The target is single strand binding protein.

Target sequence: MNKVILMGRLTRDPELRYTSGENSMAVARYTLAIDRAVKKQGEQSADFINCVAFSKAAEFAEKYFRQGMRVLVSGRLQTAKEKIQKEQVIIVQVWMQMDL

Starting antibody Fv, with heavy (HC) and light (LC) chains each numbered sequentially: VH: EVQLVQSGAEVKKPGESLKISCKGSGYTFTKYRIGWVRQMPGKGLEWMGMINPKVSKPYYSEKFKVQVTISADKSISTAYLQWSSLKASDTAMYYCARNIRTNPLVLRYWGQGTLVTVSS VL: DIVMTQTPLSLSVTPGQPASISCRSSQSLDDDWFEGNLHWYLQKPGQSPQLLIYEISNRASGVPDRFSGSGSGTDFTLKISRVEAEDVGVYYCMQGRSRRATFGQGTKVEIK

Computed backbone of the complex, before any changes:
């Protein structure tokens, strides 16, 4: 089973692009700031989790998500190479709920 | 071929309403956005906003958010820019533009422009 | 809103000489997820604007290879390796993030 549930605030508005080719698909990316339960002096107070959404979920995120908004998302962990060819773990968003 | 054809020049008086149009052809209208750009006489380009016609969702720059309404009618592949009450300062050339496939904010195809003149 | 500042605002160039236009944003345009939130347009006298460079460094179809774009963060540059008479007009940078865009003020390029 690979399931993640996160509640946090968008660090900025999502970015949206479409894949090239005949089966063009929306891709939206954003980052959630998730407060840590225990704050230690000299350490950051939040975890910053990169998320990606595809197709209808991407268009929904681009349409409605905005900086500072608190959202609830669920999805799966996925290893991926991102922009500078670093391997990292990202959340592939499947479901979301805004403004709880 | 992709074409954007805008409605003709308008001469108006302050306080009048206006709706100008941009008709797209040669592509699937709902797969792309239409952006609107103002150019005041002798001045530079200003991004006003855009519309996603698939869901009729407009996006505005802060400057134009309350000054204009951006809309679309996908059944006739047409986007609109409208004012409820024109001011002399609305005198400008207005362009519509369509994005490239992969990036909604990269304006590839441009209309010919609609000159709007507002004077007493 | 992100403010885009171009320098110079006017440029007079001898034919065959290089030209360079700077564009600075009020906020970083870096994006860990996607390349290129900075684009360049040319408006020739009496014409509609045309896309010149998109996503920092990609030339639009039909744009000669004497045009190149570069930059990151807040600083971006358009270079013309050899200015020709057909290159006269006003050059605009534009930032494009997710659902908002902003043009720079424009740089008028003329031939001496």

Every structure and effect on binding described here comes from computation, not experiment.

## Step 1: LC G36E and R97Y

On a first pass, LC G36E with R97Y is predicted to hurt binding badly. In the parent, the best design so far, LC R97 forms a salt bridge with target E15, while LC G36 only grazes target R17. The variant cannot be placed reliably, so the cause is uncertain: losing the bridge or the glycine's flexibility could each matter. The parent stays.

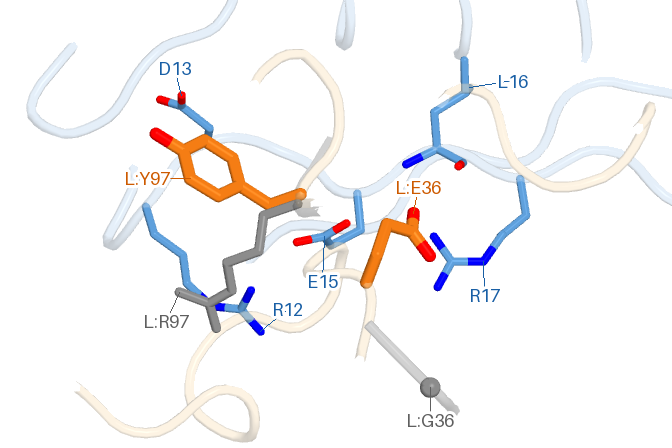
LC R97Y and G36E are overlaid on the parent's pose near target R12, E15 and R17, with old side chains gray, new ones orange and target residues blue. The close-ups each come from a single predicted structure, whose polar contacts are dashed; the text goes by what most predictions agree on, which may be fewer bonds.

## Step 2: HC T102P and LC E35G

Following HC T102P and LC E35G, the complex shows impaired predicted binding, and neither is kept. The parent has a backbone-to-backbone hydrogen bond between HC T102 and target Y18, and the LC E35 backbone bonds to target R17. No dependable pose emerges for the variant, but proline restricts a backbone and removes its amide hydrogen, while glycine loosens it. Either could disturb these bonds.

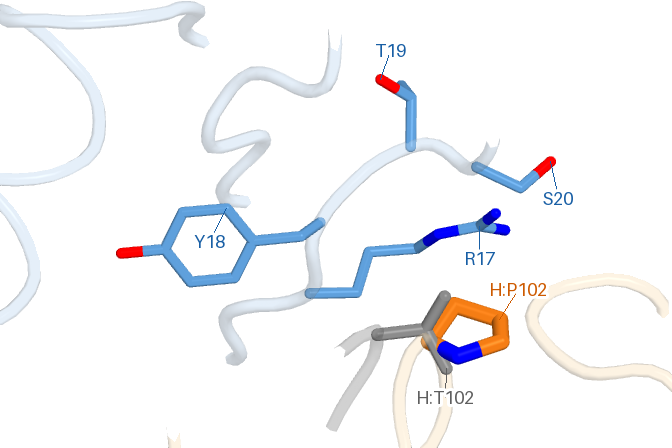
HC T102P is shown beside target R17, Y18, T19 and S20.

## Step 3: LC W33R and E35F

Swap in LC W33R and E35F, and the binder is predicted to end up far weaker, so the parent stands. LC W33 lies against a target patch that includes R12, E15 and R29. An arginine there might be repelled by the two target arginines, although the new geometry is uncertain and the bulky phenylalanine may share the blame.

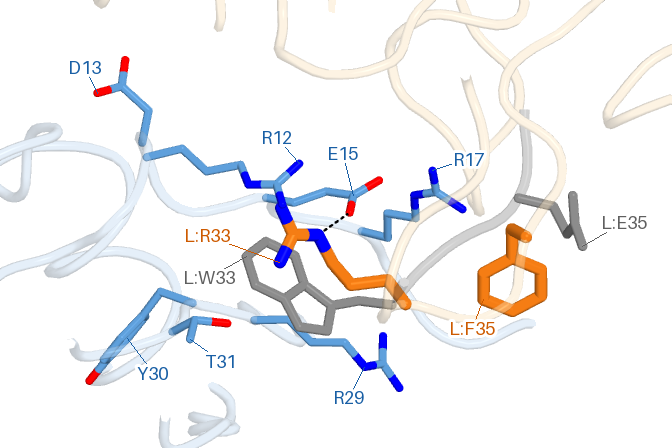
LC W33R and E35F appear with target R12, E15, R17 and R29.

## Step 4: LC D31N and N37L

LC D31N with N37L seems to hurt computed binding and is dropped. In the parent, LC D31 pairs with target R12 and LC N37 hydrogen-bonds to target R17. The variant's contacts are unresolved, but removing a negative charge and a polar amide plausibly leaves both arginines with poorer partners.

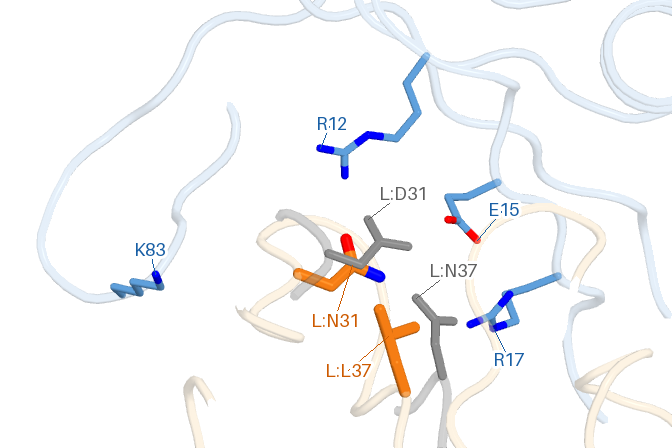
LC D31N and N37L are drawn with target R12, E15, R17 and K83.

## Step 5: HC N103Y and P104M

After HC N103Y and P104M, predicted binding is severely impaired, and the parent is retained. Its third HC loop fits along a target strand, with HC N103 against target R17 and HC P104 against target L16 and Y18. Larger side chains and the loss of proline's rigidity may spoil that fit, though there is no trustworthy pose to check.

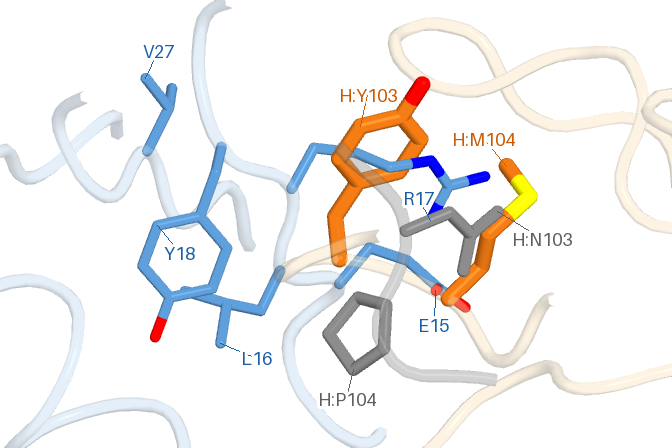
HC N103Y and P104M are laid onto the parent's pose beside target L16, R17 and Y18.

## Step 6: HC R101Y and P104A

Put in HC R101Y and P104A, and the expected result is a much weaker binder, which is discarded. HC R101 only brushes target Y18, G21 and S24 in the parent, and the variant has no reliable placement. This second loss involving HC P104 suggests that its ring matters, although neither step changes it alone.

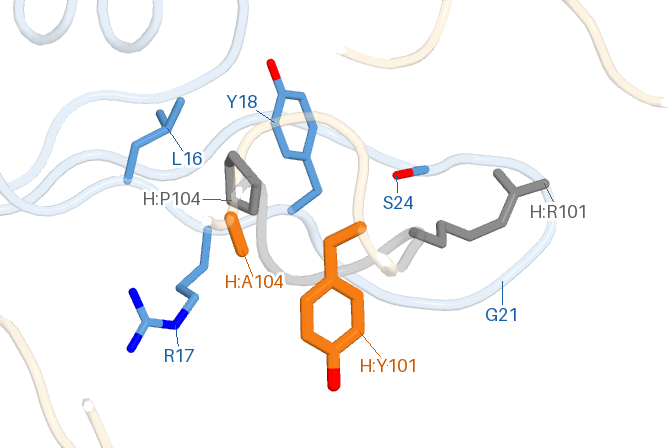
HC R101Y and P104A are superimposed on the parent's pose near target L16, Y18 and S24.

## Step 7: HC V55F and K57V

HC V55F with K57V is predicted to help binding, and the variant becomes the parent. Where HC V55 hardly reaches target K63, F55 rests against both E59 and K63 on the target helix. HC V57 gives up most of the lysine's contact with target K63, and HC N52 gains a hydrogen bond to target E62.

The ring probably covers the helix better, and removing a lysine beside another lysine may ease repulsion. The two contributions cannot be separated.

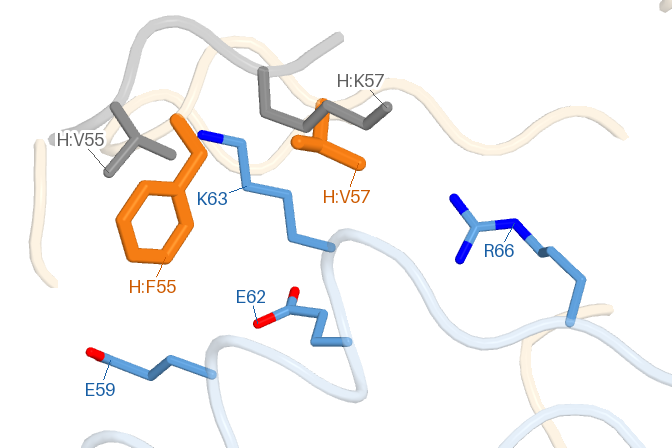
HC V55F and K57V are shown with target E59, E62, K63 and R66.

## Step 8: HC R33Y and LC W33V

Following HC R33Y and LC W33V, modelled binding is essentially unchanged, so the parent stays. HC Y33 keeps the packing and hydrogen bond with target Y18, and replaces the salt bridge to target E62 with a hydrogen bond. LC V33 still meets target R29 and trades the tryptophan's other contacts for target V52. Both sites seem tolerant, unless a gain masks a loss.

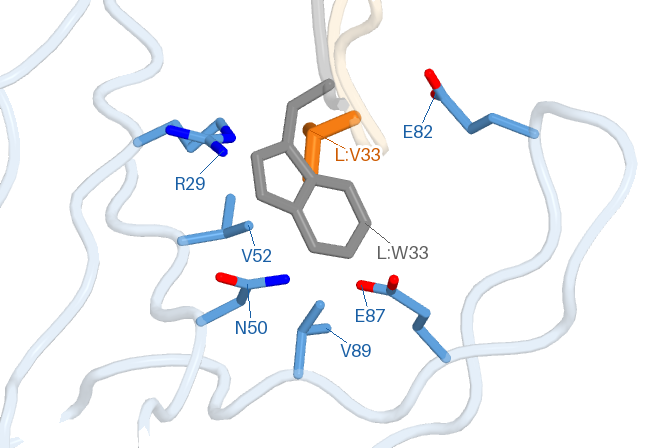
LC W33V appears among target R29, N50, V52, E87 and V89.

## Step 9: HC K54Y and N103D

With HC K54Y and N103D swapped in, the binder comes out weaker in the prediction and is set aside. HC D103 adds a salt bridge to target R17, but HC Y54 loses the lysine's bridge to target E59 and finds no lasting contact. The lost pair may be worth more, or the aspartate may pay too much to shed its water.

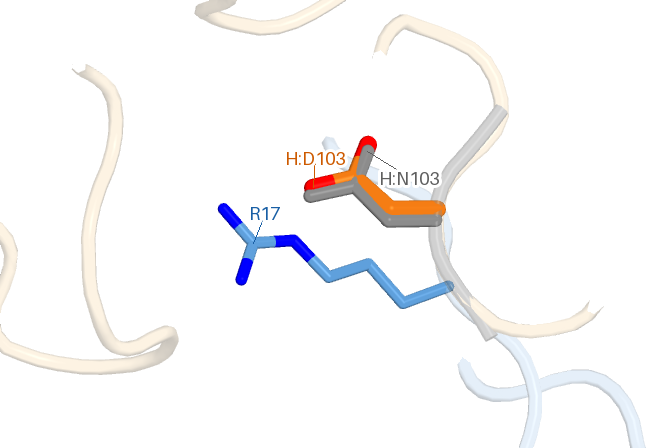
HC N103D is drawn beside target R17.

## Step 10: HC R33F and LC D32E

HC R33F with LC D32E looks about neutral for predicted binding and is not carried forward. HC F33 lies against target L16 and Y18, giving up the arginine's polar bonds to target Y18 and E62. LC E32 reaches target T31 with a hydrogen bond, where the shorter aspartate has no stable partner. These gains and losses may roughly cancel.

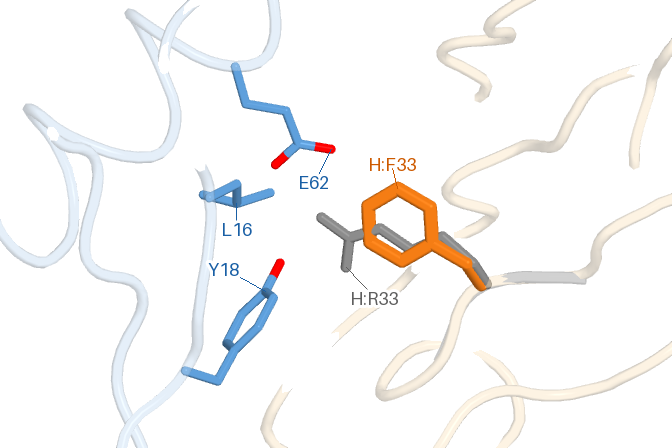
HC R33F is shown with target L16, Y18 and E62.

## Step 11: HC T102E and LC W33E

After HC T102E and LC W33E, the complex shows poorer computed binding, and the parent remains. HC E102 keeps the backbone bond to target Y18 and adds a hydrogen bond to target S20. LC E33 bonds to target R29 and T31 but loses packing on target N50, E87 and V89. The extra hydrogen bonds may not repay the lost aromatic surface and the cost of partly burying two charges.

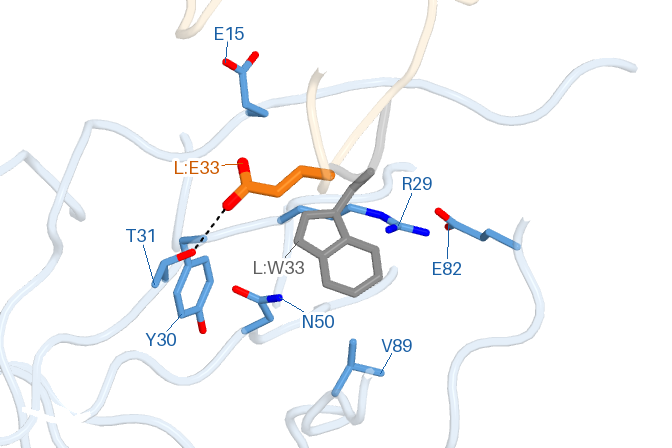
LC W33E appears with target R29, T31, N50 and V89.

## Step 12: LC E35D and R99N

Swap in LC E35D and R99N, and the binder is predicted to end up stronger, making it the new parent. LC R99 bridges to target D13 but also sits against the positive target R66. LC N99 instead hydrogen-bonds to the backbone of target P14. LC position 35 merely shifts its faint contact from target R17 to K83, while LC W33 regains packing on target R12, E15 and Y30. Relief of repulsion is a plausible explanation, though neither substitution is tested alone.

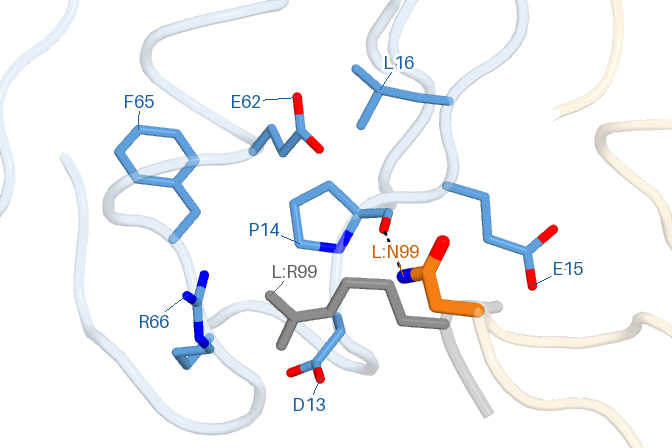
LC R99N is drawn near target D13, P14 and R66.

## Step 13: HC Y59I and N103D

HC Y59I with N103D is predicted to hurt binding greatly, and both are dropped. HC I59 loses the tyrosine's hydrogen bond to target E62 and makes no consistent contact. HC D103 again bridges to target R17, again in a poorer design. The tyrosine may be important, the aspartate may be harmful, or both.

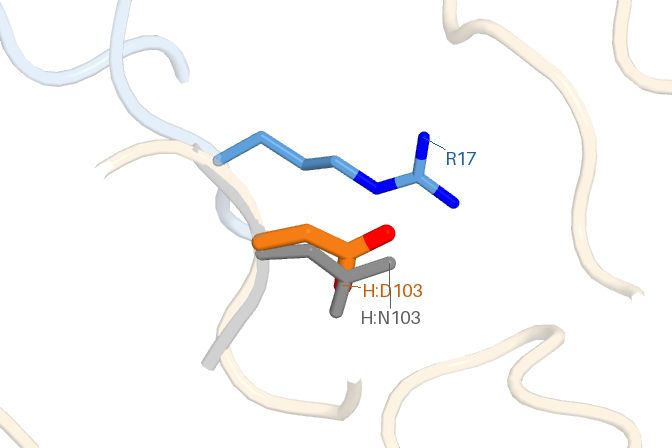
HC N103D is shown next to target R17.

## Step 14: HC K54N and P104D

Following HC K54N and P104D, predicted binding falls steeply, so the parent holds. HC N54 loses the salt bridge to target E59, and HC D104 only skims target L16, where proline packs. The whole pose shifts, and HC F55 also loses target E59. A charge probably suits the nonpolar leucine poorly, and both positions have already featured in losses.

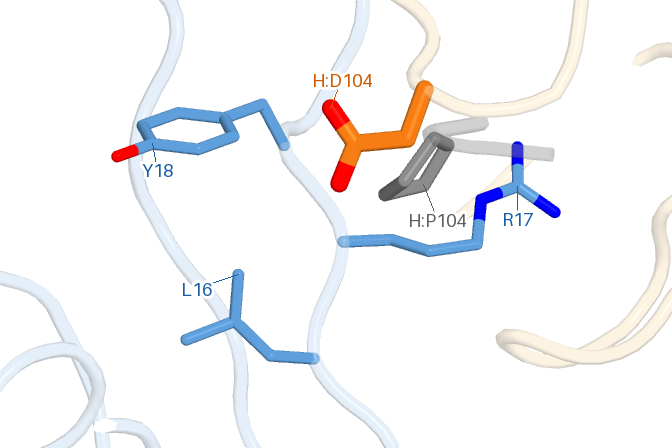
HC P104D appears beside target L16, R17 and Y18.

## Step 15: HC R33W and T102N

Introduce HC R33W and T102N, and the modelled binder ends up weaker and is not kept. HC W33 still hydrogen-bonds to target Y18 but offers target E62 packing in place of a salt bridge. HC N102 bonds to the target Y18 backbone but lacks threonine's packing on target Y18 and S20. Since other aromatics at HC 33 appear in neutral pairs, tryptophan's bulk or the lost threonine contacts seem likelier causes than the missing bridge alone.

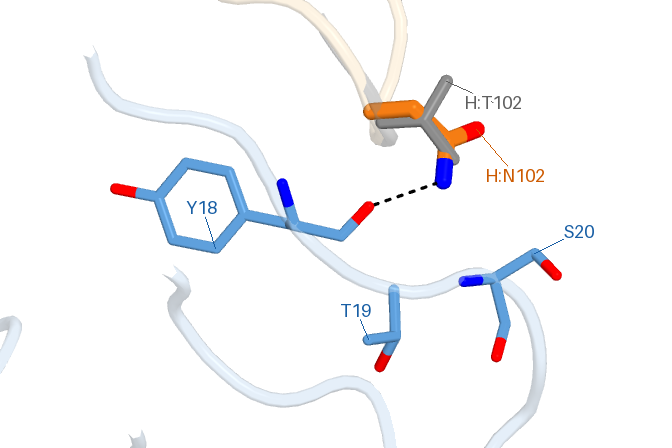
HC T102N is drawn with target Y18, T19 and S20.

## Step 16: HC R33L and R101W

HC R33L with R101W seems to damage computed binding heavily, leaving the parent in place. Both arginines lie against target Y18 in the parent, where HC R33 also pairs with target E62 and HC R101 hydrogen-bonds to target S24. The variant's pose is uncertain, but changing both may strip too much support from around the tyrosine.

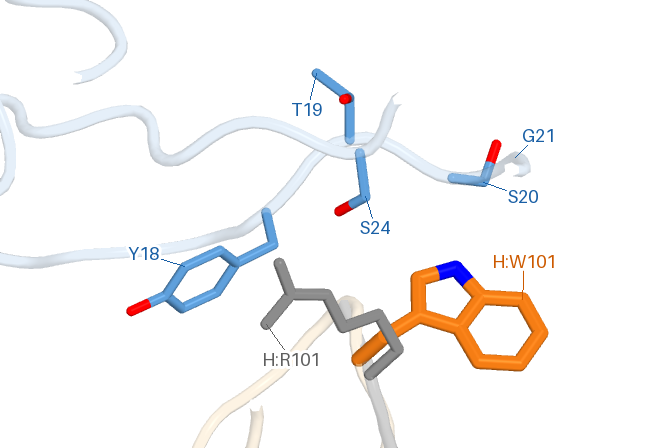
HC R101W is overlaid on the parent's pose near target Y18, S20 and S24.

## Step 17: LC W33F and S98N

After LC W33F and S98N, the complex shows improved predicted binding, and both pass into the parent. LC F33 covers a smaller target patch than tryptophan, just R29 and N50. LC N98 keeps its backbone bond to target E15 and adds packing and a hydrogen bond with target R12, which loses its bridge to LC D31. Asparagine's longer reach may account for the gain, though the smaller ring could also fit better.

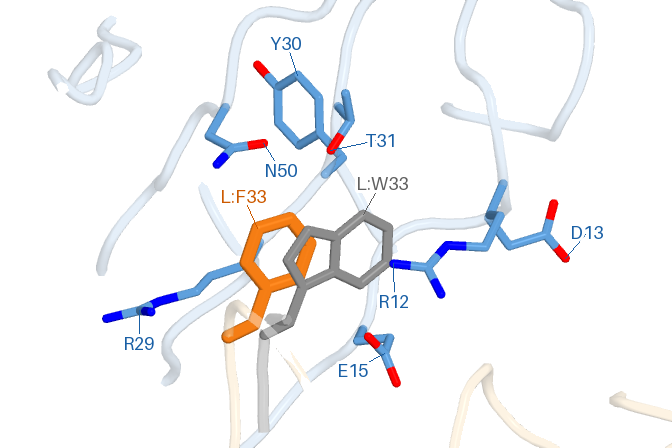
LC W33F is shown among target R12, E15, R29 and N50.

## Step 18: LC D31S and N98P

Swap in LC D31S and N98P, and the binder is expected to be far weaker, so neither is adopted. LC S31 replaces a like-charge approach to target E15 with a hydrogen bond, which looks favorable. LC P98, however, loses the contacts with target R12 and the backbone bond to target E15. Proline has no amide hydrogen to donate, and these losses probably outweigh any benefit from serine.

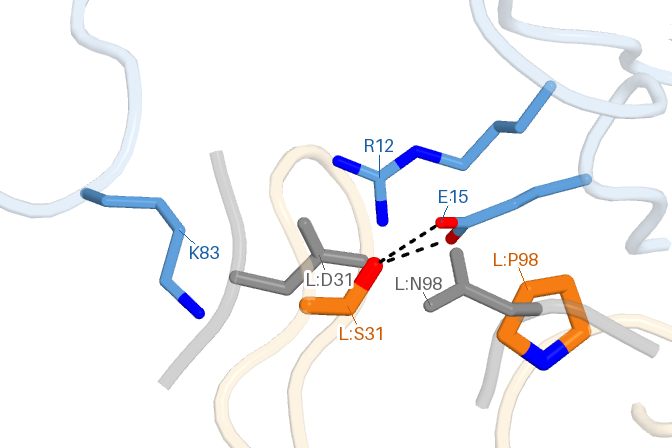
LC D31S and N98P appear with target R12, E15 and K83.

## The final design

The best design comes from step 17 and carries HC V55F and K57V with LC W33F, E35D, S98N and R99N. It is predicted to bind far better than the start, with moderate confidence in the modelled interface.

Final sequence: VH: EVQLVQSGAEVKKPGESLKISCKGSGYTFTKYRIGWVRQMPGKGLEWMGMINPKFSVPYYSEKFKVQVTISADKSISTAYLQWSSLKASDTAMYYCARNIRTNPLVLRYWGQGTLVTVSS VL: DIVMTQTPLSLSVTPGQPASISCRSSQSLDDDFFDGNLHWYLQKPGQSPQLLIYEISNRASGVPDRFSGSGSGTDFTLKISRVEAEDVGVYYCMQGRNNRATFGQGTKVEIK

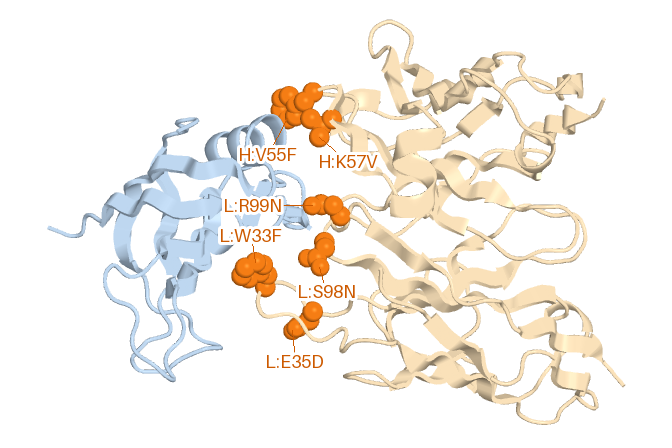
The final complex is shown with the target pale blue, the binder pale orange and side chains that differ from the start as orange spheres.

## What this target wants

Along the target strand from E15 to Y18, the predictions favor backbone hydrogen bonds from HC T102 and LC N98, supported by packing from HC P104 and LC F34. Neutral amides at HC N103 and LC N37 meet target R17, while HC R33 and R101 lie against target Y18.

On the target helix, they favor an aromatic at HC 55 together with a small neutral residue at HC 57, a lysine at HC 54 for target E59, and polar partners for target E62 at HC 33, 52 and 59. Near target R12 and P14, the preferred design uses asparagines at LC 98 and 99. LC 33 appears to accept several uncharged side chains against target R29.

The predictions argue against proline at HC 102 or LC 98, replacing HC P104, a charge at LC 33 and aspartate at HC 103, though each lesson rests on paired substitutions. A new salt bridge or hydrogen bond needs weighing against the packing and backbone bonds given up for it.